Target, a winged helix-turn-helix transcriptional regulator from Chloroflexota: MRVISTIQFGKALADETRQKIMALCCCQQLSVSAIAEALGVSQPTISHHLKILKSAGLVRAEREGREVFYTLNQELLAQACCNVAESFAPDHRVSLVE

Starting minibinder, 84 residues: DNPNRFTAKDLRGVLKFYLKMFQKQGLGIDTAELNAKIDAATSYEEFQEVYEAIAKAVGGEKNMSETQRRYLEAMKAFIELYNQ

In silico complex, binder last:
Amino acid sequence: MRVISTIQFGKALADETRQKIMALCCCQQLSVSAIAEALGVSQPTISHHLKILKSAGLVRAEREGREVFYTLNQELLAQACCNVAESFAPDHRVSLVE
Amino acid sequence: DNPNRFTAKDLRGVLKFYLKMFQKQGLGIDTAELNAKIDAATSYEEFQEVYEAIAKAVGGEKNMSETQRRYLEAMKAFIELYNQ
């Protein structure tokens, strides 16, 4: 289990690019290449941000075949800030996965 | 730049993140004015003024939902972290 400081957690949340990554991964799993394409950012840059988010517990990585896919840690968002999940899907009858 | 130091830039980013969360809750708040206040703040006291402005915009202490309270508590905690 990885433990990070409150400062490191705050820095993980503060970055505009990381906030965009979290929005994309809210309700779907995505590879580094898919995220990079969606944001118009290089894959090494996206991989760097994902390492930071993973260290903060904000994303989970799962290997499927030869690729690694990332999803938002909805349990952390619900526990630490239960309304972050509602912010991405404020009406459970309306899909915001796009 | 010290990775163990929580800077004003970090704090502005965090405050803007939580403001986006309020907006997505459908609270009809004017985030443009509040974002401008976040960008202009340079001292602990000015960040406290930003906090108070956001709290007022969310609907005040009396009618605050548990969700809104938790967001405000987090924002206050990061402002205090900056002051340390």

The site is largely helical. The binder's opening loop meets target I7, G10 and K11, and its first helix lies along target G10 to Q19, with binder D10 forming a salt bridge to K11. From the fourth helix, binder F78 and L81 reach target T6, I7 and G10.

Every structure and binding effect here is computed, not measured. Each step makes replacements in the template, meaning the best design so far.

## Step 1: Positions 21, 68 and 81

Q: M21F, Q68G and L81R would impair predicted recognition of the target. True?

A: True, it is impaired, and the template stays. The binder shifts, F21 settles against target V84, S87 and F88, and G68 only grazes target L96. R81 keeps target T6 but loses I7. A charge may suit that nonpolar spot poorly, though it is not tested alone.

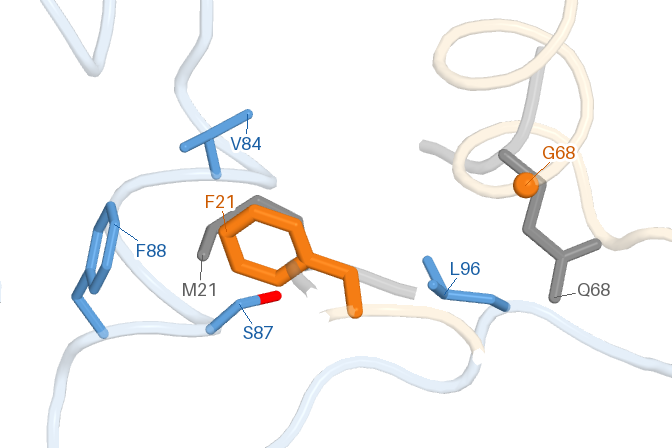
M21F and Q68G near target V84, S87, F88 and L96, with old side chains gray, new ones orange and target residues blue. Here and below, any dashes link polar atoms that lie close in one sampled model; the text goes by what most predictions agree on, which may be fewer bonds.

## Step 2: Positions 6, 25 and 71

Q: Do F6Y, Q25L and Y71H make the binder stickier in the prediction?

A: No, far less sticky. In a shifted pose, Y6 keeps target I7 but loses G10, and binder L81 loses I7. L25 finds no lasting partner, and H71 only brushes the target. The added hydroxyl at 6 may disturb a close nonpolar fit.

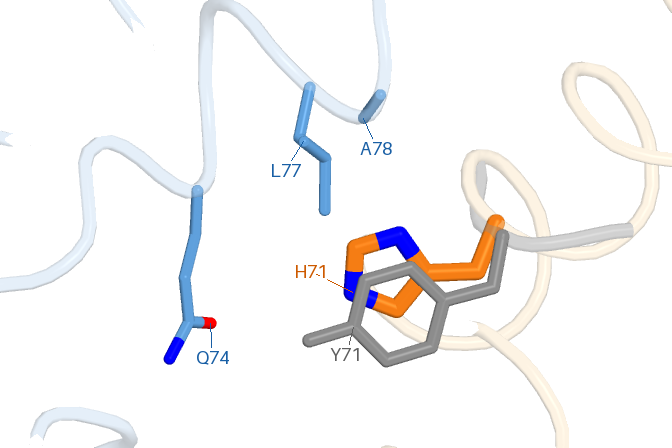
Y71H near target Q74, L77 and A78, with the old binder laid onto the new pose.

## Step 3: Positions 13 and 20

Q: Does predicted binding rise after G13R and K20R?

A: No, it stays about flat, so the template stands. R13 adds a hydrogen bond to the backbone of target A14, while R20 lacks the lysine's bond to target Q19. The binder moves, and its F6 and L81 leave target I7. Gains and losses seem to cancel.

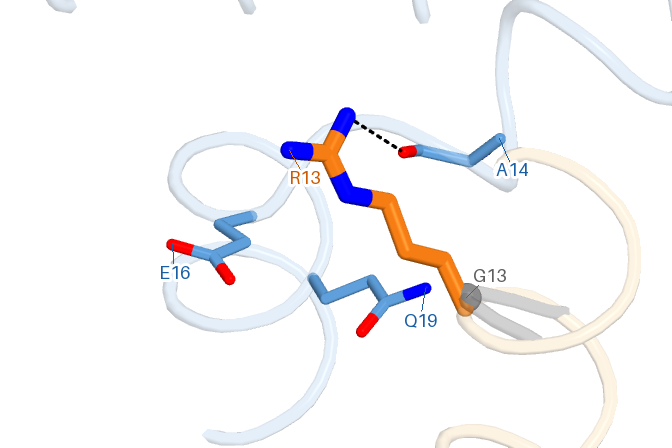
G13R near target A14, E16 and Q19, with the old binder laid onto the new pose.

## Step 4: Positions 14, 20 and 25

Q: How does the V14I, K20I and Q25H variant stack up against the template on predicted binding?

A: Roughly level, and it is not kept. The larger I14 adds target L13 to G10 and A14, and H25 hydrogen-bonds to target Q74. Perhaps offsetting this, I20 cannot bond to target Q19, and a shift again takes binder F6 and L81 off target I7.

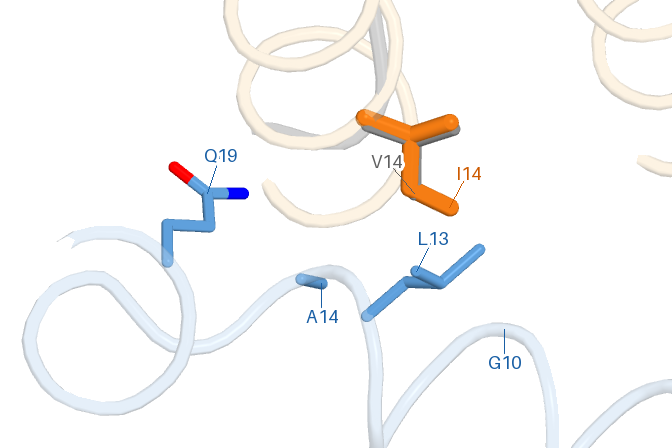
V14I near target G10, L13, A14 and Q19, with the old binder laid onto the new pose.

## Step 5: Positions 3, 6 and 25

Q: P3Y, F6S and Q25F would weaken predicted recognition. True?

A: True, severely. The variant cannot be placed reliably on the target, so its contacts are unknown. A likely cause is that small, polar serine cannot cover target I7 and G10 as F6 does, although the other replacements may contribute.

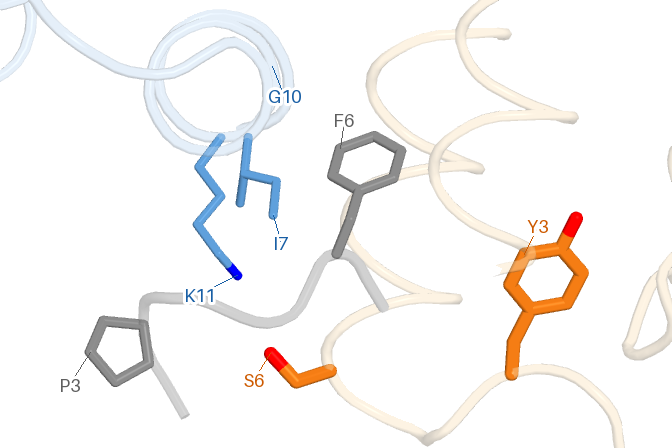
F6S and P3Y near target I7, G10 and K11, with the variant laid onto the earlier design's pose.

## Step 6: Positions 20, 73 and 74

Q: Is the binder predicted to be stickier with K20I, E73A and A74G?

A: Yes, stickier, and all three enter the template. I20 gives up the hydrogen bond to target Q19, while A73 lightly touches target V94 and L96, and G74 target C81. The pose shifts, bringing binder A77 against target A85. Smaller side chains may let the fourth helix sit closer.

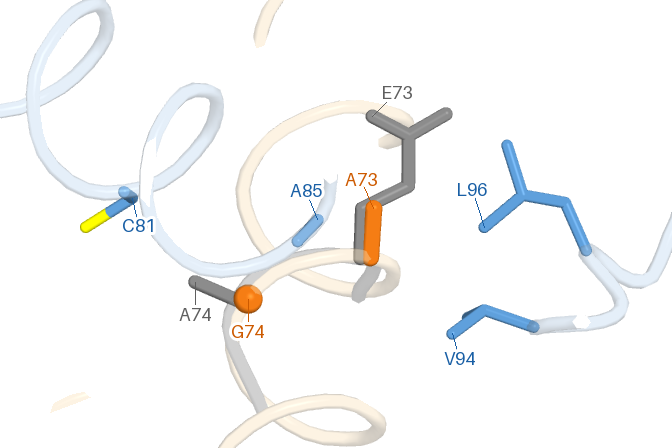
E73A and A74G near target C81, A85, V94 and L96, with the old binder laid onto the new pose.

## Step 7: Position 6

Q: Does computed binding rise after F6H?

A: No, it falls sharply, and no dependable pose emerges. This lone replacement shows that F6 matters. Histidine keeps a ring but is smaller and more polar. Together with the tyrosine and serine variants, this suggests that target I7 and G10 want a fully nonpolar partner.

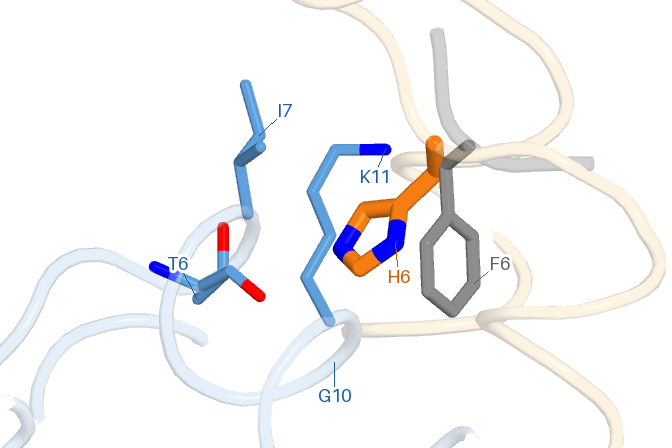
F6H near target T6, I7, G10 and K11.

## Step 8: Positions 13 and 80

Q: Where does the G13Q and E80D variant stand against the template on predicted binding?

A: Behind it. Q13 keeps the backbone bond to target Q19 and adds contact with A14, while the shorter D80 loses a faint touch on target H92. The binder shifts, separating its F78 from target L13 and its A77 from target A85. Those losses may matter more than bulk at 13, since arginine was tolerated there.

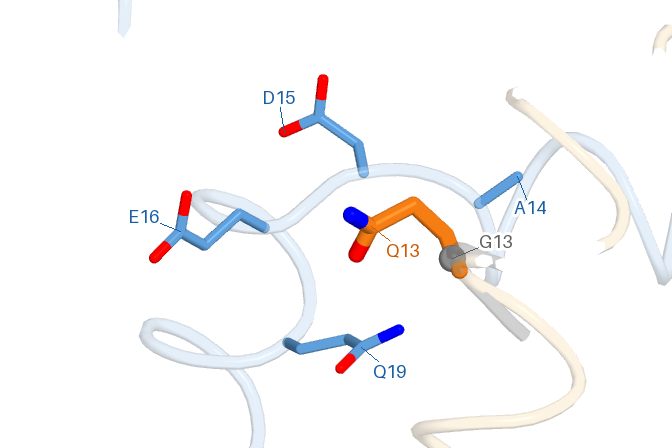
G13Q near target A14, D15, E16 and Q19.

## Step 9: Positions 14, 61 and 81

Q: V14S, E61N and L81Y would impair modelled recognition. True?

A: True, it suffers. S14 trades target G10 and A14 for L13, and Y81 keeps target F88 but loses T6 and I7. Position 61 has no lasting contact either way. Both interface replacements add a hydroxyl to a nonpolar patch, so either could be responsible.

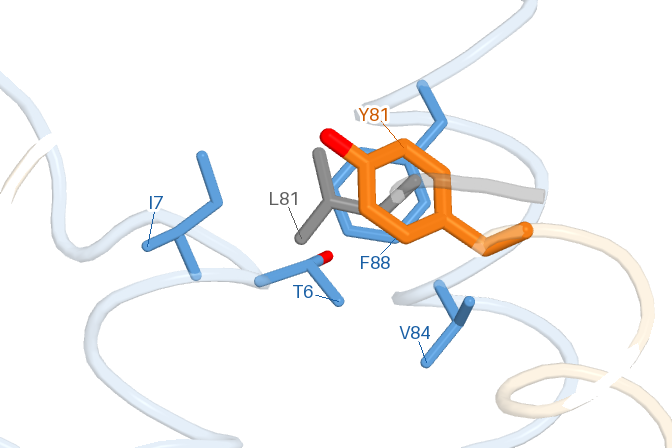
L81Y near target T6, I7, V84 and F88.

## Step 10: Positions 5 and 16

Q: Do R5M and K16L make the modelled binder stickier?

A: No, less sticky. M5 retains the bond to target K11, which uses the binder's backbone. L16 loses a slight touch on target Q19, and binder A77 leaves target A85, while other contacts form. These changes offer no clear explanation.

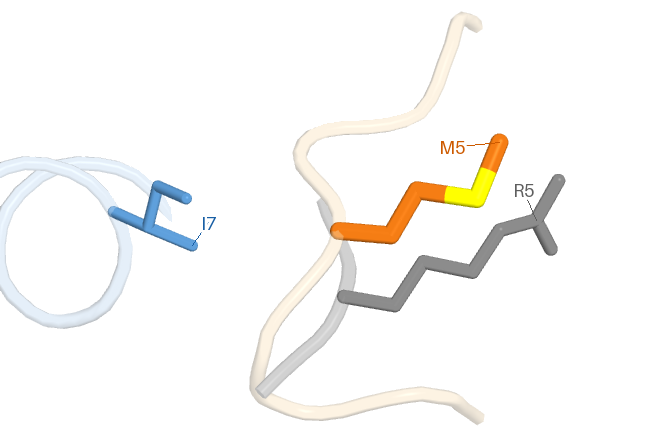
R5M near target I7.

## Step 11: Positions 2 and 76

Q: Does predicted binding rise after N2D and K76R?

A: Yes, it rises, and both join the template. Where N2 only skims target K11, D2 bonds to it through the binder's backbone. R76 has no lasting contact, and binder A77 moves from target A85 to C81. A negative charge near the lysine plausibly helps, but the pair is never separated.

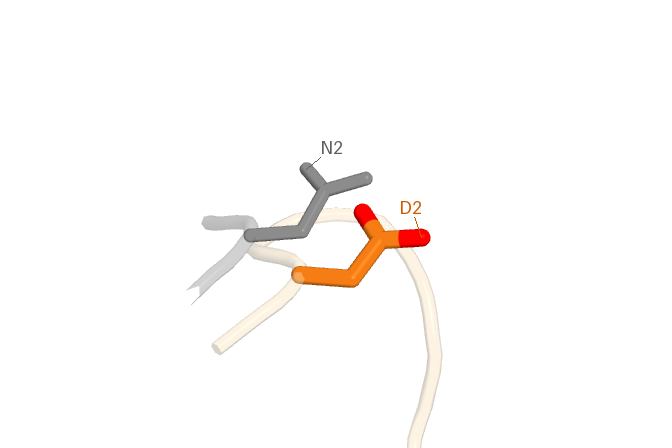
N2D, with no target residue close enough to be drawn.

## Step 12: Positions 71 and 78

Q: How does the Y71F and F78H variant compare with the template on predicted binding?

A: Far behind it. F71 extends its contact from target L77 to A78 and C81, but H78 keeps only target F9 and G10, losing L13 and V84. A polar ring probably suits this hydrophobic hollow poorly.

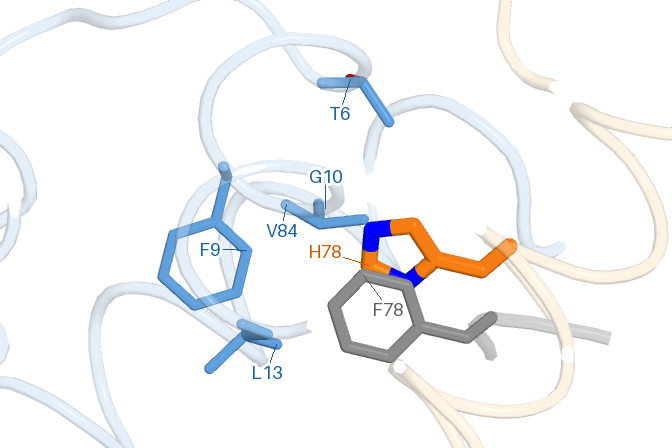
F78H near target T6, F9, G10, L13 and V84.

## Step 13: Positions 70 and 78

Q: R70K and F78M would impair predicted recognition. True?

A: True, and greatly. K70 gains target C82 and a hydrogen bond to Q79, yet M78 holds only F9 of the phenylalanine's target partners. Methionine is nonpolar, so the hollow seems to need the broad, flat ring as well.

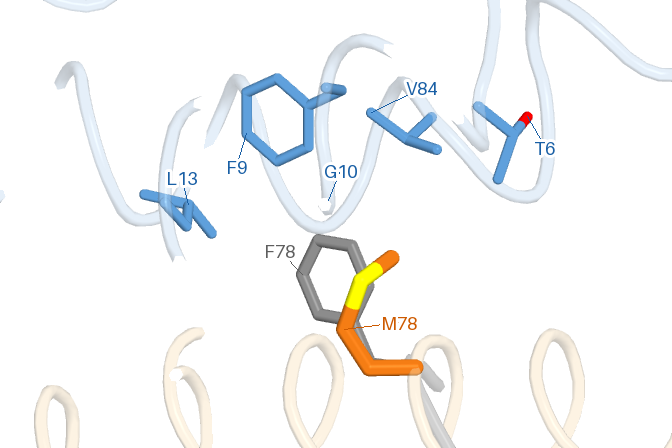
F78M near target T6, F9, G10, L13 and V84.

## Step 14: Positions 59, 70 and 77

Q: Are G59A, R70A and A77G expected to make the binder stickier?

A: Yes, stickier, and all three are carried forward. A59 has no lasting target contact, and A70 and G77 touch more lightly than their predecessors. Elsewhere, binder Y18 and Y71 gain target C81, and binder N4 gains target I4. Trimming the fourth helix may let its neighbours settle in.

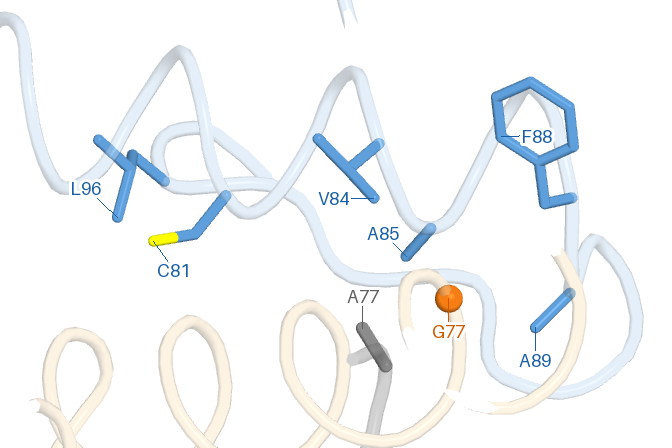
A77G near target C81, V84, A85, F88, A89 and L96.

## Step 15: Position 18

Q: Does modelled binding rise after Y18F?

A: Yes, it rises, and F18 enters the template. The ring keeps target C81 and adds L13, while binder E80 gains target A89. Only a hydroxyl is removed, which suggests that this spot prefers a purely nonpolar ring.

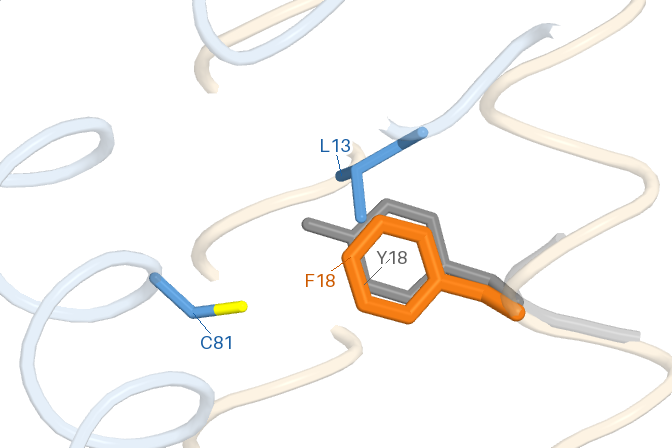
Y18F near target L13 and C81.

## Step 16: Positions 5, 10 and 73

Q: How does the R5K, D10E and A73E variant stack up on predicted binding?

A: Behind the template. K5 keeps its backbone bond to target K11, E10 keeps the salt bridge and adds target A14, and E73 still meets target V94. The contacts do not explain the decline, though a charge beside that valine may be unfavorable.

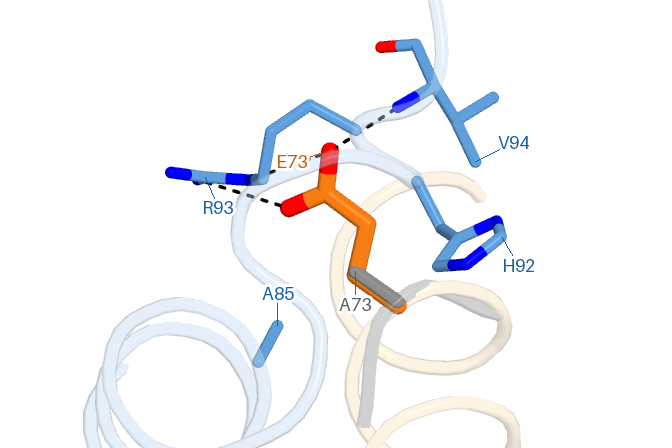
A73E near target A85, H92, R93 and V94.

## Step 17: Positions 70 and 77

Q: A70M and G77P would harm computed recognition. True?

A: True, heavily. M70 adds target Q79 and C82, and P77 presses against target V84 and F88, but binder N4, F6 and I20 lose target I4, I7 and Q19, respectively. Proline lacks the backbone hydrogen a helix needs, and the added bulk may also prop the partners apart.

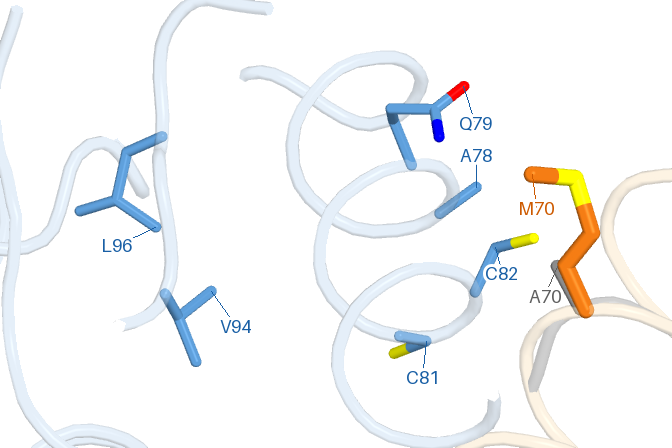
A70M near target A78, Q79, C81, C82, V94 and L96.

## Step 18: Positions 17, 24 and 78

Q: Do F17H, K24P and F78H make the binder stickier in the prediction?

A: No, far less sticky. H17 loses target L77, P24 loses target C26, and H78 loses target T6, G10 and L13. Two hydrophobic rings turn polar and a proline enters the first helix, so several causes are plausible.

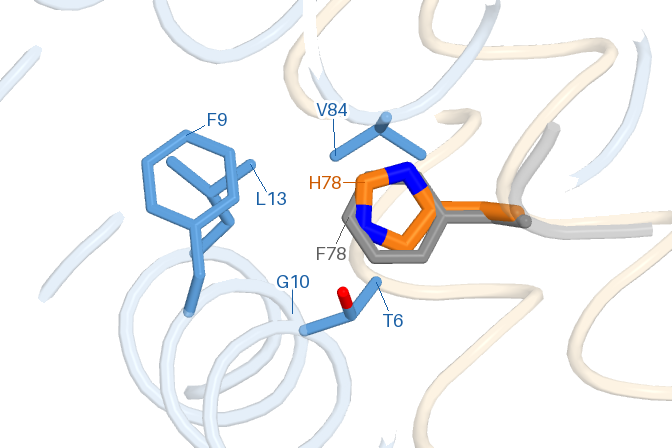
F78H near target T6, F9, G10, L13 and V84.

## The resulting design

The best design is the template from step 15, carrying N2D, Y18F, K20I, G59A, R70A, E73A, A74G, K76R and A77G. Its predicted binding is far better than the start's, and its interface is modelled with confidence.

Final sequence: DDPNRFTAKDLRGVLKFFLIMFQKQGLGIDTAELNAKIDAATSYEEFQEVYEAIAKAVAGEKNMSETQRAYLAGMRGFIELYNQ

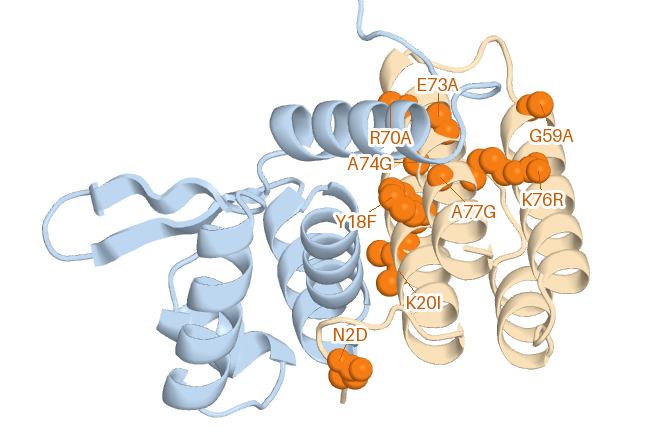
The whole final complex, with the target pale blue, the binder pale orange and side chains that differ from the start as orange spheres.

## What the target wants

The predictions favor phenylalanines over the target's nonpolar surface: binder F6 on target I7 and G10, F18 on L13 and C81, and F78 in the hollow of T6, F9, G10, L13 and V84. Single replacements support 6 and 18, and every variant altering 78 fares far worse. Binder F17, V14 and L81 extend this cover, though the evidence for them comes from combined replacements.

At the edge, the favored design surrounds target K11 with acidic binder residues, D1 and D10 forming salt bridges and D2 a backbone bond. Along the fourth helix, the predictions lean toward alanine or glycine at binder 70, 73, 74 and 77, facing the target from A78 to L96.

They disfavor polar groups at the hydrophobic positions, methionine in place of the ring at 78, and probably proline within the contacting helices. Extra contacts at the rim do not appear to repay a loosened hydrophobic core.